# Substitutions in a minibinder against a bacterial four helix bundle protein

Target, a four helix bundle protein from bacteria (the sequence may be one domain of it): MATIKRFEDLECWQEARKFVGLIYELTKNDQFRRDFELVKQVRGSAISSMANIAEGFHRNSTKDFMRFLDYSRASIAETVSHCYVALDQHYVDKSELEKVRKQADTTSKKVNNFITYLNMTLHPRKSTNRTNKTSQTNRTEKKFPIQDKEVH

Starting binder, a minibinder of 79 residues: SDEDELVEKAERVIRSALAMLSEATGTDYDSLFERVLGMDEDKRRAFYRRVMHGAFEAAQSGKLDEFVEAVAEEVEAEQ

The binder sits on a patch of the target where Phe114, Tyr117, Met120 and Thr121 offer a largely greasy helical surface, flanked by Pro124 and by the more polar stretch around Asp9, Glu11 and Asn113. In the starting binder, helix 1 places Val13, Ser16 and Met20 against Met120, while the side chain of Arg12 hydrogen-bonds to the target backbone at Thr121 and Leu122. Helix 3 brings Phe56 and Ala59 to Phe114 and Tyr117, and the side chain of Gln60 hydrogen-bonds to the backbone of Asp9 and Glu11. The backbones of Lys63 and Leu64 hydrogen-bond to Asn113. All structures and binding outcomes here are computed from predicted interfaces; none has been measured.

Each mutant is built from the working design, meaning the best design so far, and compared with it.

1. The first mutant carries p.Phe67Val, in helix 4 of the binder. Phe67 has no steady contact with the target. Should p.Phe67Val be adopted, the target is predicted to be held far more weakly, so the working design stays as it was. The model no longer finds a dependable placement for the binder. Valine is smaller and lacks the aromatic ring, so the likely loss is of bulk that supports the binding surface indirectly.

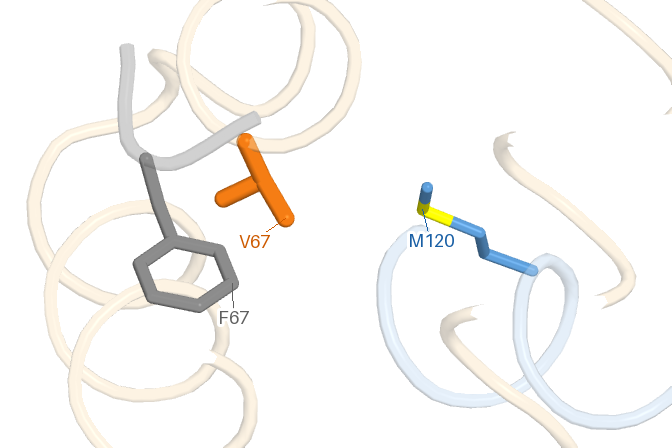
Close-up of p.Phe67Val near target Met120, with the old side chain in gray, the new one in orange and the target's residue in blue. Only one of the repeated predictions is pictured each time, with dashes for its possible hydrogen bonds; the text follows the consensus of the predictions, so the two can differ.

2. The second mutant carries p.Leu64Lys, at the start of helix 4. Leu64 rests against target Asn113 and Thr116, and its backbone hydrogen-bonds to Asn113. In the p.Leu64Lys variant, the binder's predicted hold on the target is much weaker, and the substitution is not kept. No reliable pose remains from which to read new contacts. A plausible reason is that lysine puts a positive charge where leucine offered a greasy side chain.

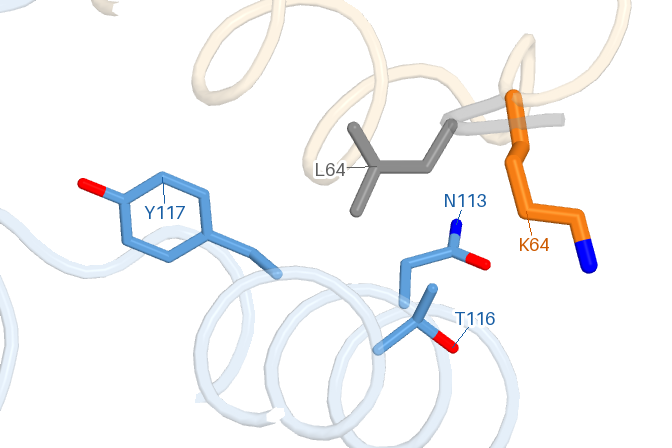
Close-up of p.Leu64Lys with target residues Asn113, Thr116 and Tyr117.

3. The next mutant carries p.Lys63Gly, in the loop before helix 4. Lys63 hydrogen-bonds to target Asn113 through its backbone, not its side chain. According to the structural model, p.Lys63Gly greatly decreases binding to the target, and Lys63 stays. The predicted placement becomes unreliable. Glycine still has a backbone, so the lost side chain does not explain the result directly; the extra flexibility of glycine in this loop may.

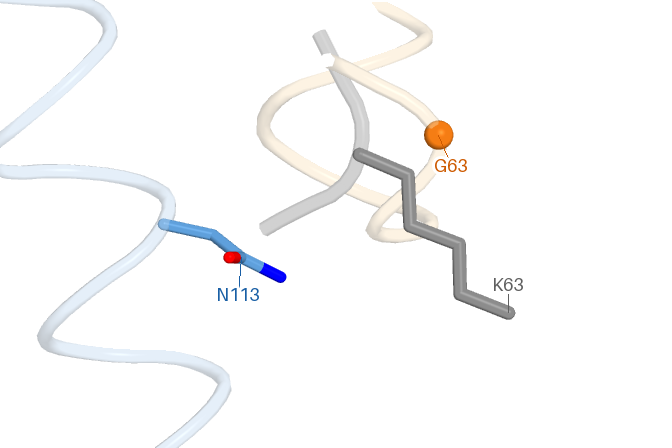
Close-up of p.Lys63Gly with target residue Asn113.

4. This mutant carries p.Tyr29Gln, in helix 2. Tyr29 makes no steady contact with the target. Should p.Tyr29Gln be adopted, the target is expected to be held far more weakly, and the working design is retained. Gln29 does not reach the target either, but Met20 of the binder loses its contact with target Thr116. Replacing an aromatic ring with a polar amide may disturb the binder itself, though the contacts do not show how.

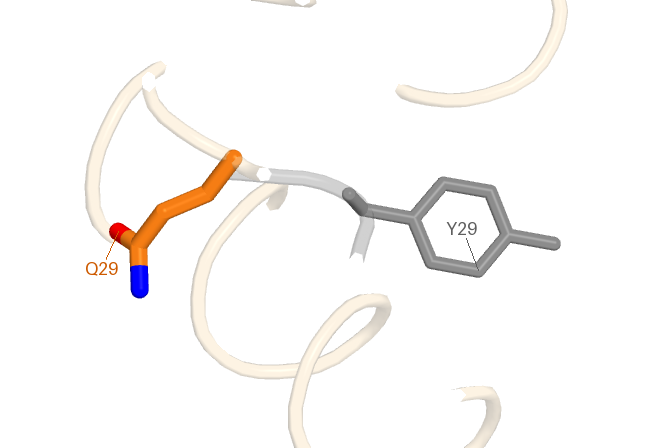
Close-up of p.Tyr29Gln, with the old binder laid onto the new pose and no target residue near enough to be drawn.

5. Two substitutions in helix 3 come together here, p.Ala59Gly and p.Gln60Asn. Ala59 touches target Phe114 and Tyr117; Gln60 touches Glu11, and its side chain hydrogen-bonds to the backbone of Asp9 and Glu11. In the p.Ala59Gly, p.Gln60Asn variant, the binder's predicted hold on the target is stronger, and both substitutions enter the working design. Asn60 keeps the two hydrogen bonds and adds contacts with Leu10 and Phe114, while Gly59 has only loose contact with its neighbors. The backbone of Ser61 now bonds to Lys110, but those of Lys63 and Leu64 lose their bonds to Asn113. Asparagine has the same amide as glutamine on a shorter chain, which may suit this spot; the pair leaves the share of each substitution open.

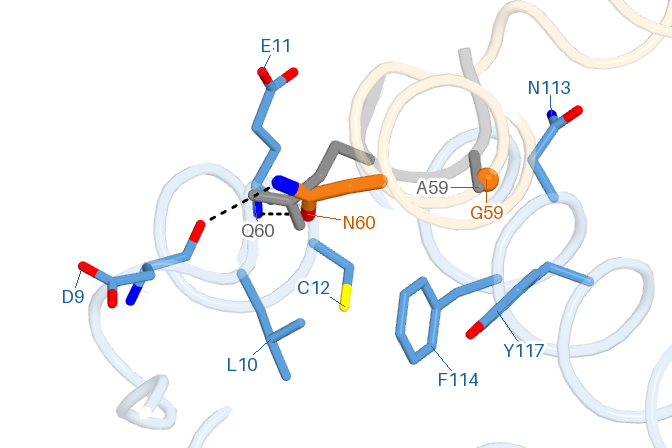
Close-up of p.Ala59Gly and p.Gln60Asn with target residues including Asp9, Leu10, Glu11, Phe114 and Tyr117.

6. This mutant combines p.Glu23Met in helix 1 with p.Phe56Leu in helix 3. Glu23 has no steady target contact, whereas Phe56 lies against target Lys5, Phe114 and Tyr117. According to the structural model, p.Glu23Met with p.Phe56Leu greatly decreases binding to the target, so neither is carried forward. The pose moves: Leu56 keeps Phe114 and Tyr117 but exchanges Lys5 for Ile4, and Val13 and Met20 lose contacts with Thr121 and Met120 respectively. Loss of the aromatic ring at position 56 may contribute, but the two substitutions are not separated.

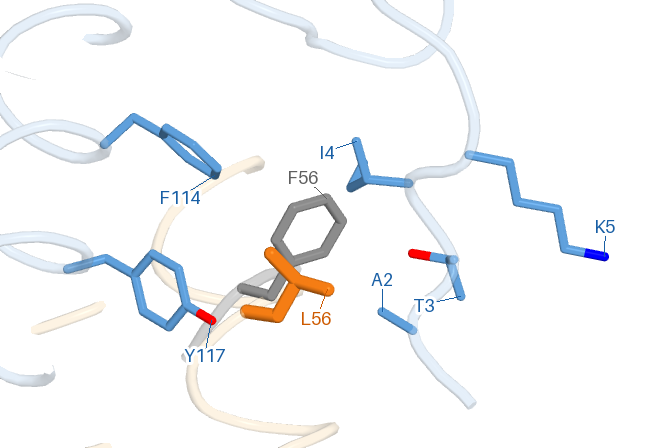
Close-up of p.Phe56Leu with target residues including Ile4, Lys5, Phe114 and Tyr117.

7. This mutant carries p.Phe33Trp, in helix 2, where Phe33 has no steady target contact. Should p.Phe33Trp be adopted, the target is predicted to be held more weakly, and Phe33 is kept. Trp33 gains no steady contact, and the pose shifts. Tryptophan is larger than phenylalanine, so crowding within the binder is possible, but the contacts do not settle the matter.

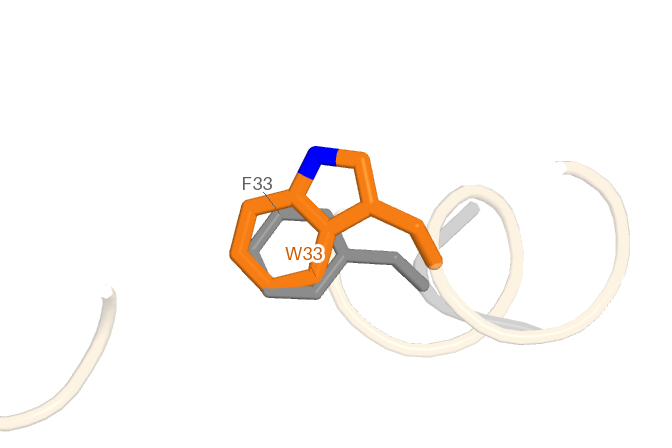
Close-up of p.Phe33Trp, with the old binder laid onto the new pose and no target residue near enough to be drawn.

8. Here p.Asn60Gln is paired with p.Leu64Lys. Asn60 hydrogen-bonds to the backbone of target Asp9 and Glu11 and touches Leu10, Glu11 and Phe114; Leu64 now touches Asn113, Thr116 and Tyr117. In the p.Asn60Gln, p.Leu64Lys variant, the binder's predicted hold on the target is much weaker, and the working design is unchanged. The model yields no trustworthy pose. The charge of Lys64 beside Tyr117 is a likely contributor, though this pair alone cannot assign the loss.

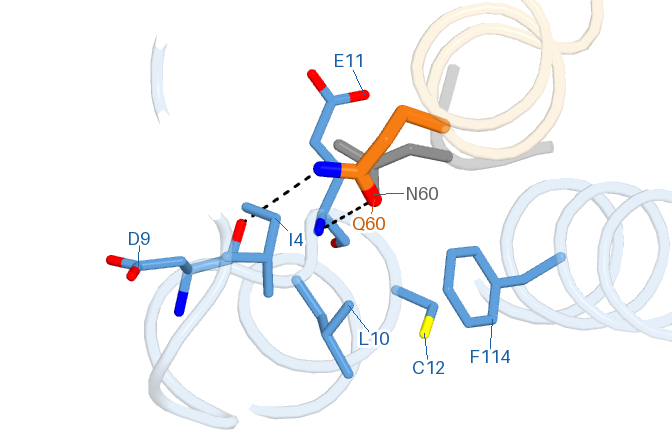
Close-up of p.Asn60Gln with target residues including Asp9, Leu10, Glu11 and Phe114.

9. This mutant joins p.Ser16Leu in helix 1 and p.Glu34Met in helix 2. Ser16 touches target Met120 and Pro124; Glu34 has no steady target contact. According to the structural model, p.Ser16Leu with p.Glu34Met greatly decreases binding to the target, and both are dropped. The binder's placement becomes uncertain. Leucine is greasy, as is Met120, but it is much larger than serine and may not fit; the effect of Met34 cannot be separated.

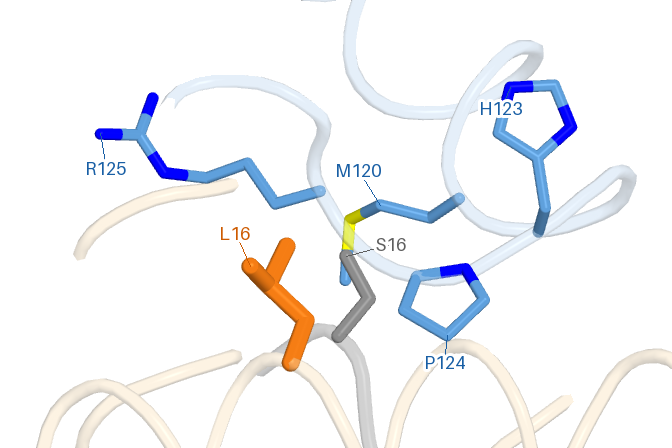
Close-up of p.Ser16Leu laid onto the earlier design's pose, with target residues Met120, His123, Pro124 and Arg125.

10. The substitutions here are p.Glu11Ile in helix 1 and p.Leu37Ala in helix 2. Neither Glu11 nor Leu37 of the binder has a steady contact with the target. Should p.Glu11Ile and p.Leu37Ala be adopted, the target is expected to be held far more weakly, so neither is retained. No dependable pose results. One substitution removes a charge and the other removes bulk, but the contacts do not reveal which matters.

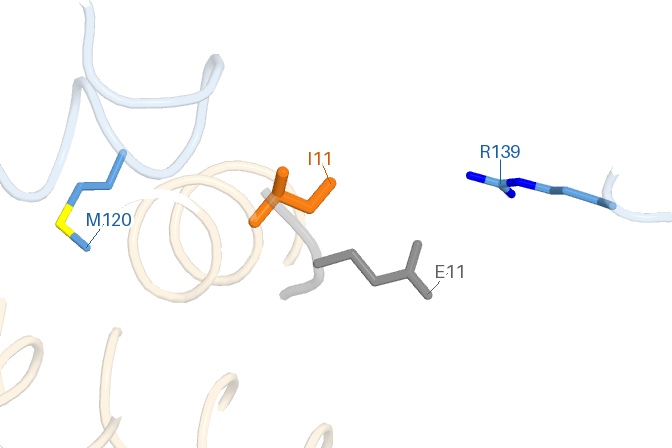
Close-up of p.Glu11Ile laid onto the earlier design's pose, with target residues Met120 and Arg139.

11. This mutant tests p.Asn60Gln alone, with Gly59 still in place. Asn60 has the contacts described for the eighth mutant. In the p.Asn60Gln variant, the binder's predicted hold on the target is weaker, and Asn60 stays. Gln60 keeps its hydrogen bonds to the backbone of Asp9 and Glu11 but loses Leu10 and Phe114. The pose shifts, the Leu64 backbone regains its bond to Asn113, and that of Ser61 loses Lys110. The longer side chain seems to fit less well beside Gly59.

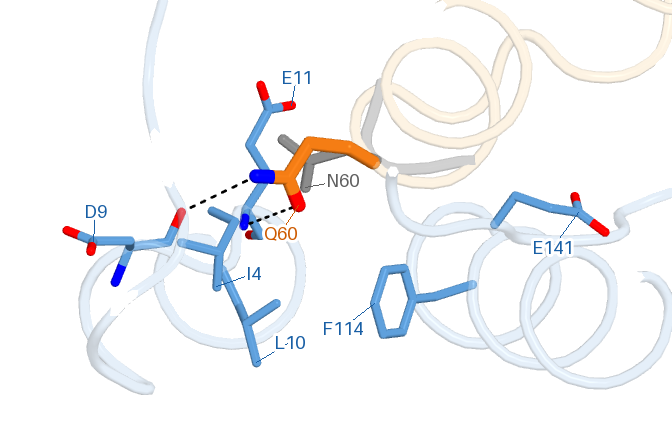
Close-up of p.Asn60Gln, with the old binder laid onto the new pose and target residues including Asp9, Leu10, Glu11 and Phe114.

12. This mutant returns to p.Leu64Lys, now alone in the current working design, where Leu64 touches target Asn113, Thr116 and Tyr117. According to the structural model, p.Leu64Lys greatly decreases binding to the target, and Leu64 is kept. Again the model cannot place the binder reliably. The result agrees with the second mutant: a charged side chain appears unsuited to this contact.

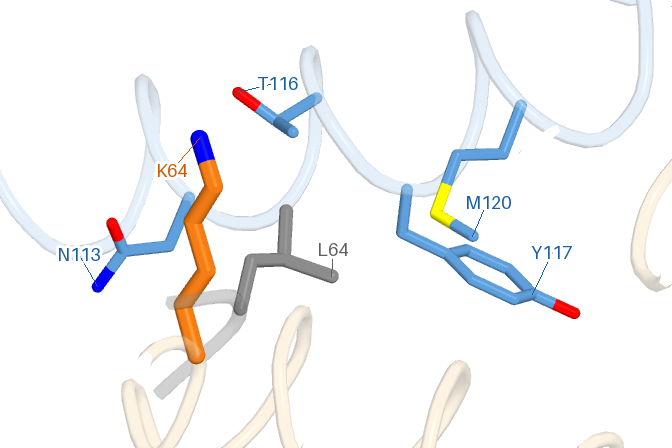
Close-up of p.Leu64Lys with target residues Asn113, Thr116, Tyr117 and Met120.

13. Here p.Asn60Gln is joined by p.Phe67Ile. Asn60 holds its usual contacts, and Phe67 lies only loosely near target Met120. Should p.Asn60Gln and p.Phe67Ile be adopted, the target is predicted to be held far more weakly, and the working design stands. The pose is no longer dependable. Because p.Asn60Gln alone costs less and leaves a readable pose, Ile67 probably adds to the loss, perhaps because it lacks the aromatic ring.

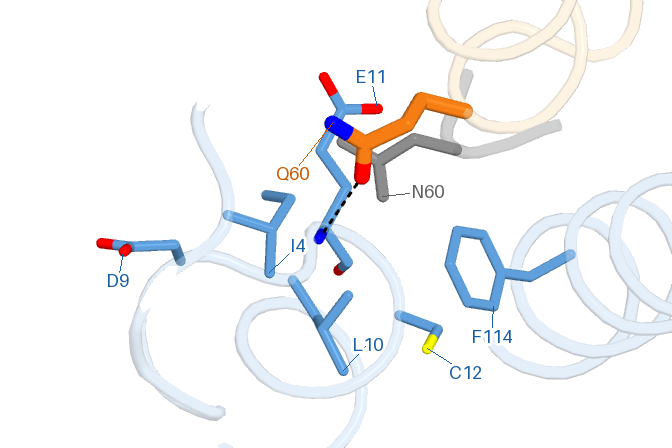
Close-up of p.Asn60Gln with target residues including Asp9, Leu10, Glu11 and Phe114.

14. This mutant combines p.Glu11Tyr and p.Ser16Asp, both in helix 1. Glu11 has no steady target contact; Ser16 touches Met120 and Pro124. In the p.Glu11Tyr, p.Ser16Asp variant, the binder's predicted hold on the target is much weaker, and neither substitution is kept. The predicted placement breaks down. Aspartate would bring a negative charge to greasy Met120 and Pro124, a plausible cause, although Tyr11 may share in it.

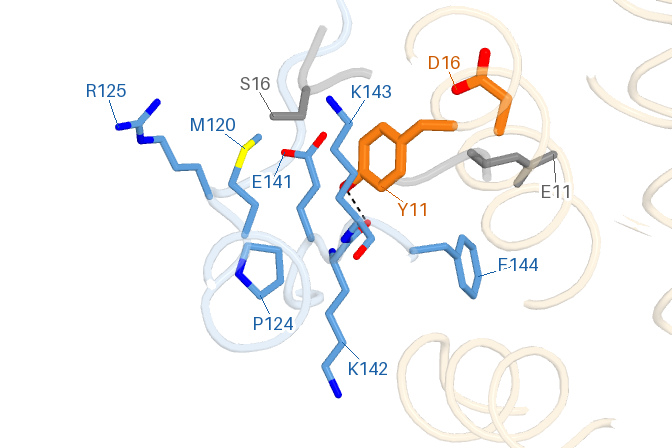
Close-up of p.Glu11Tyr and p.Ser16Asp with target residues including Met120, Pro124, Glu141 and Phe144.

15. This mutant carries p.Phe56Tyr, in helix 3, where Phe56 touches target Lys5, Phe114 and Tyr117. According to the structural model, p.Phe56Tyr increases binding to the target, and Tyr56 enters the working design. The pose shifts, yet Tyr56 touches the same three residues. Tyrosine keeps the aromatic ring and adds a polar hydroxyl, which may be welcome near Lys5, but the contacts do not explain the gain.

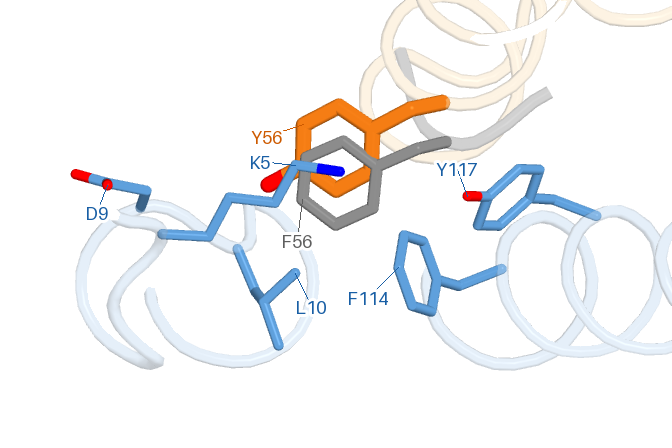
Close-up of p.Phe56Tyr with target residues Lys5, Asp9, Leu10, Phe114 and Tyr117.

16. This mutant pairs p.Val13Leu in helix 1 with p.Tyr56Ile in helix 3. Val13 touches target Met120 and Thr121, and Tyr56 touches Lys5, Phe114 and Tyr117. Should p.Val13Leu and p.Tyr56Ile be adopted, the target is expected to be held far more weakly, so both are set aside. No reliable pose is found. Isoleucine removes the aromatic ring at position 56, a likely part of the loss, but Leu13 cannot be excluded.

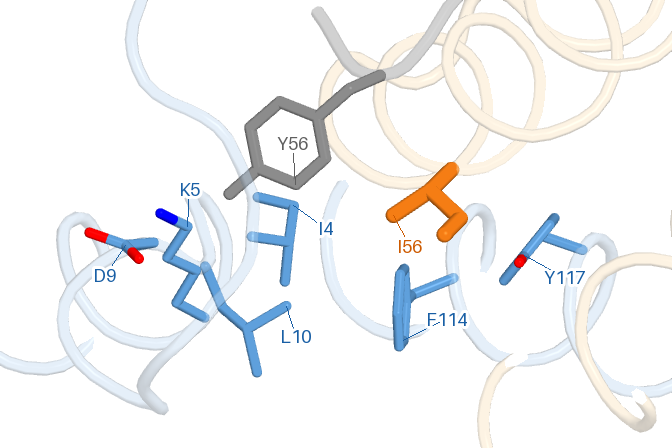
Close-up of p.Tyr56Ile with target residues including Ile4, Lys5, Phe114 and Tyr117.

17. This mutant pairs p.Val13Ile in helix 1 with p.Gly62Thr in the loop after helix 3. Val13 touches Met120 and Thr121; Gly62 lies loosely near Lys110 and Asn113. In the p.Val13Ile, p.Gly62Thr variant, the binder's predicted hold on the target is much weaker, and the working design is retained. Ile13 and Thr62 keep the contacts of the residues they replace, but the pose shifts. Tyr56 exchanges Lys5 for Ile4, Asn60 loses Phe114, and the Ser61 backbone loses Lys110, while the backbones of Ala58 and Gly59 gain bonds to Asn113. Both new side chains are bulkier, which may force the shift.

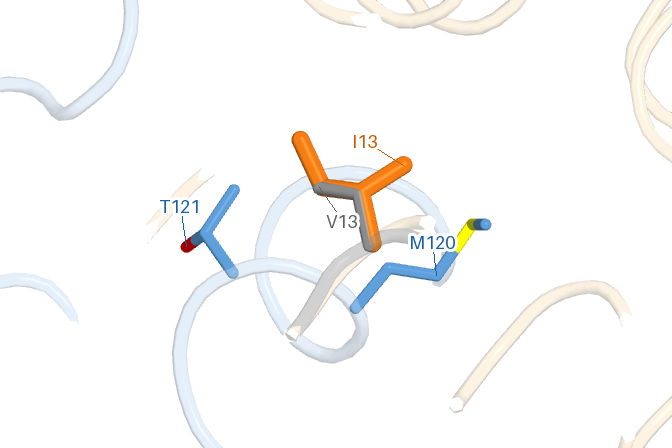
Close-up of p.Val13Ile, with the old binder laid onto the new pose and target residues Met120 and Thr121.

The best design overall is the fifteenth mutant, which carries p.Phe56Tyr, p.Ala59Gly and p.Gln60Asn. Its binding is predicted to be much stronger than that of the starting binder, with a confidently modelled interface.

Final binder: SDEDELVEKAERVIRSALAMLSEATGTDYDSLFERVLGMDEDKRRAFYRRVMHGAYEAGNSGKLDEFVEAVAEEVEAEQ

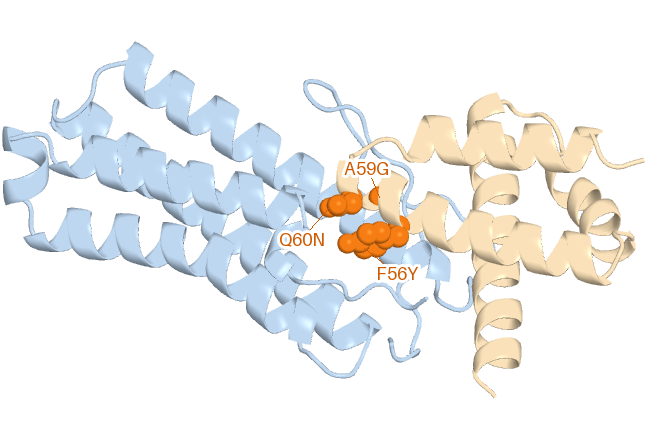
The whole final complex, with the target in pale blue, the binder in pale orange and the side chains that differ from the start as orange spheres.

For this target, the predictions favor a binder with a greasy face and a few well-placed polar groups. Position 56 calls for an aromatic side chain against Phe114 and Tyr117: tyrosine is preferred to phenylalanine, while leucine and isoleucine fare badly, though only in pairs. Position 64 needs a greasy side chain such as leucine, and lysine there is to be avoided, since it fails alone in two backgrounds. Position 60 favors asparagine, which bonds to the backbone of Asp9 and Glu11 and also reaches Leu10 and Phe114; glutamine is weaker beside Gly59. The value of Gly59 itself is never isolated.

On helix 1, Val13 and Ser16 face Met120. Larger side chains at either position, or a charge at 16, accompany large predicted losses, but always with a second substitution. Arg12, Met20 and Ala55 also touch the target and are never varied. Phe67 is best left aromatic, as valine fails alone and isoleucine fails in a pair. Lys63 is preferred to glycine. Finally, residues away from the target also matter: changing Tyr29 or Phe33 weakens predicted binding without removing any direct contact of their own.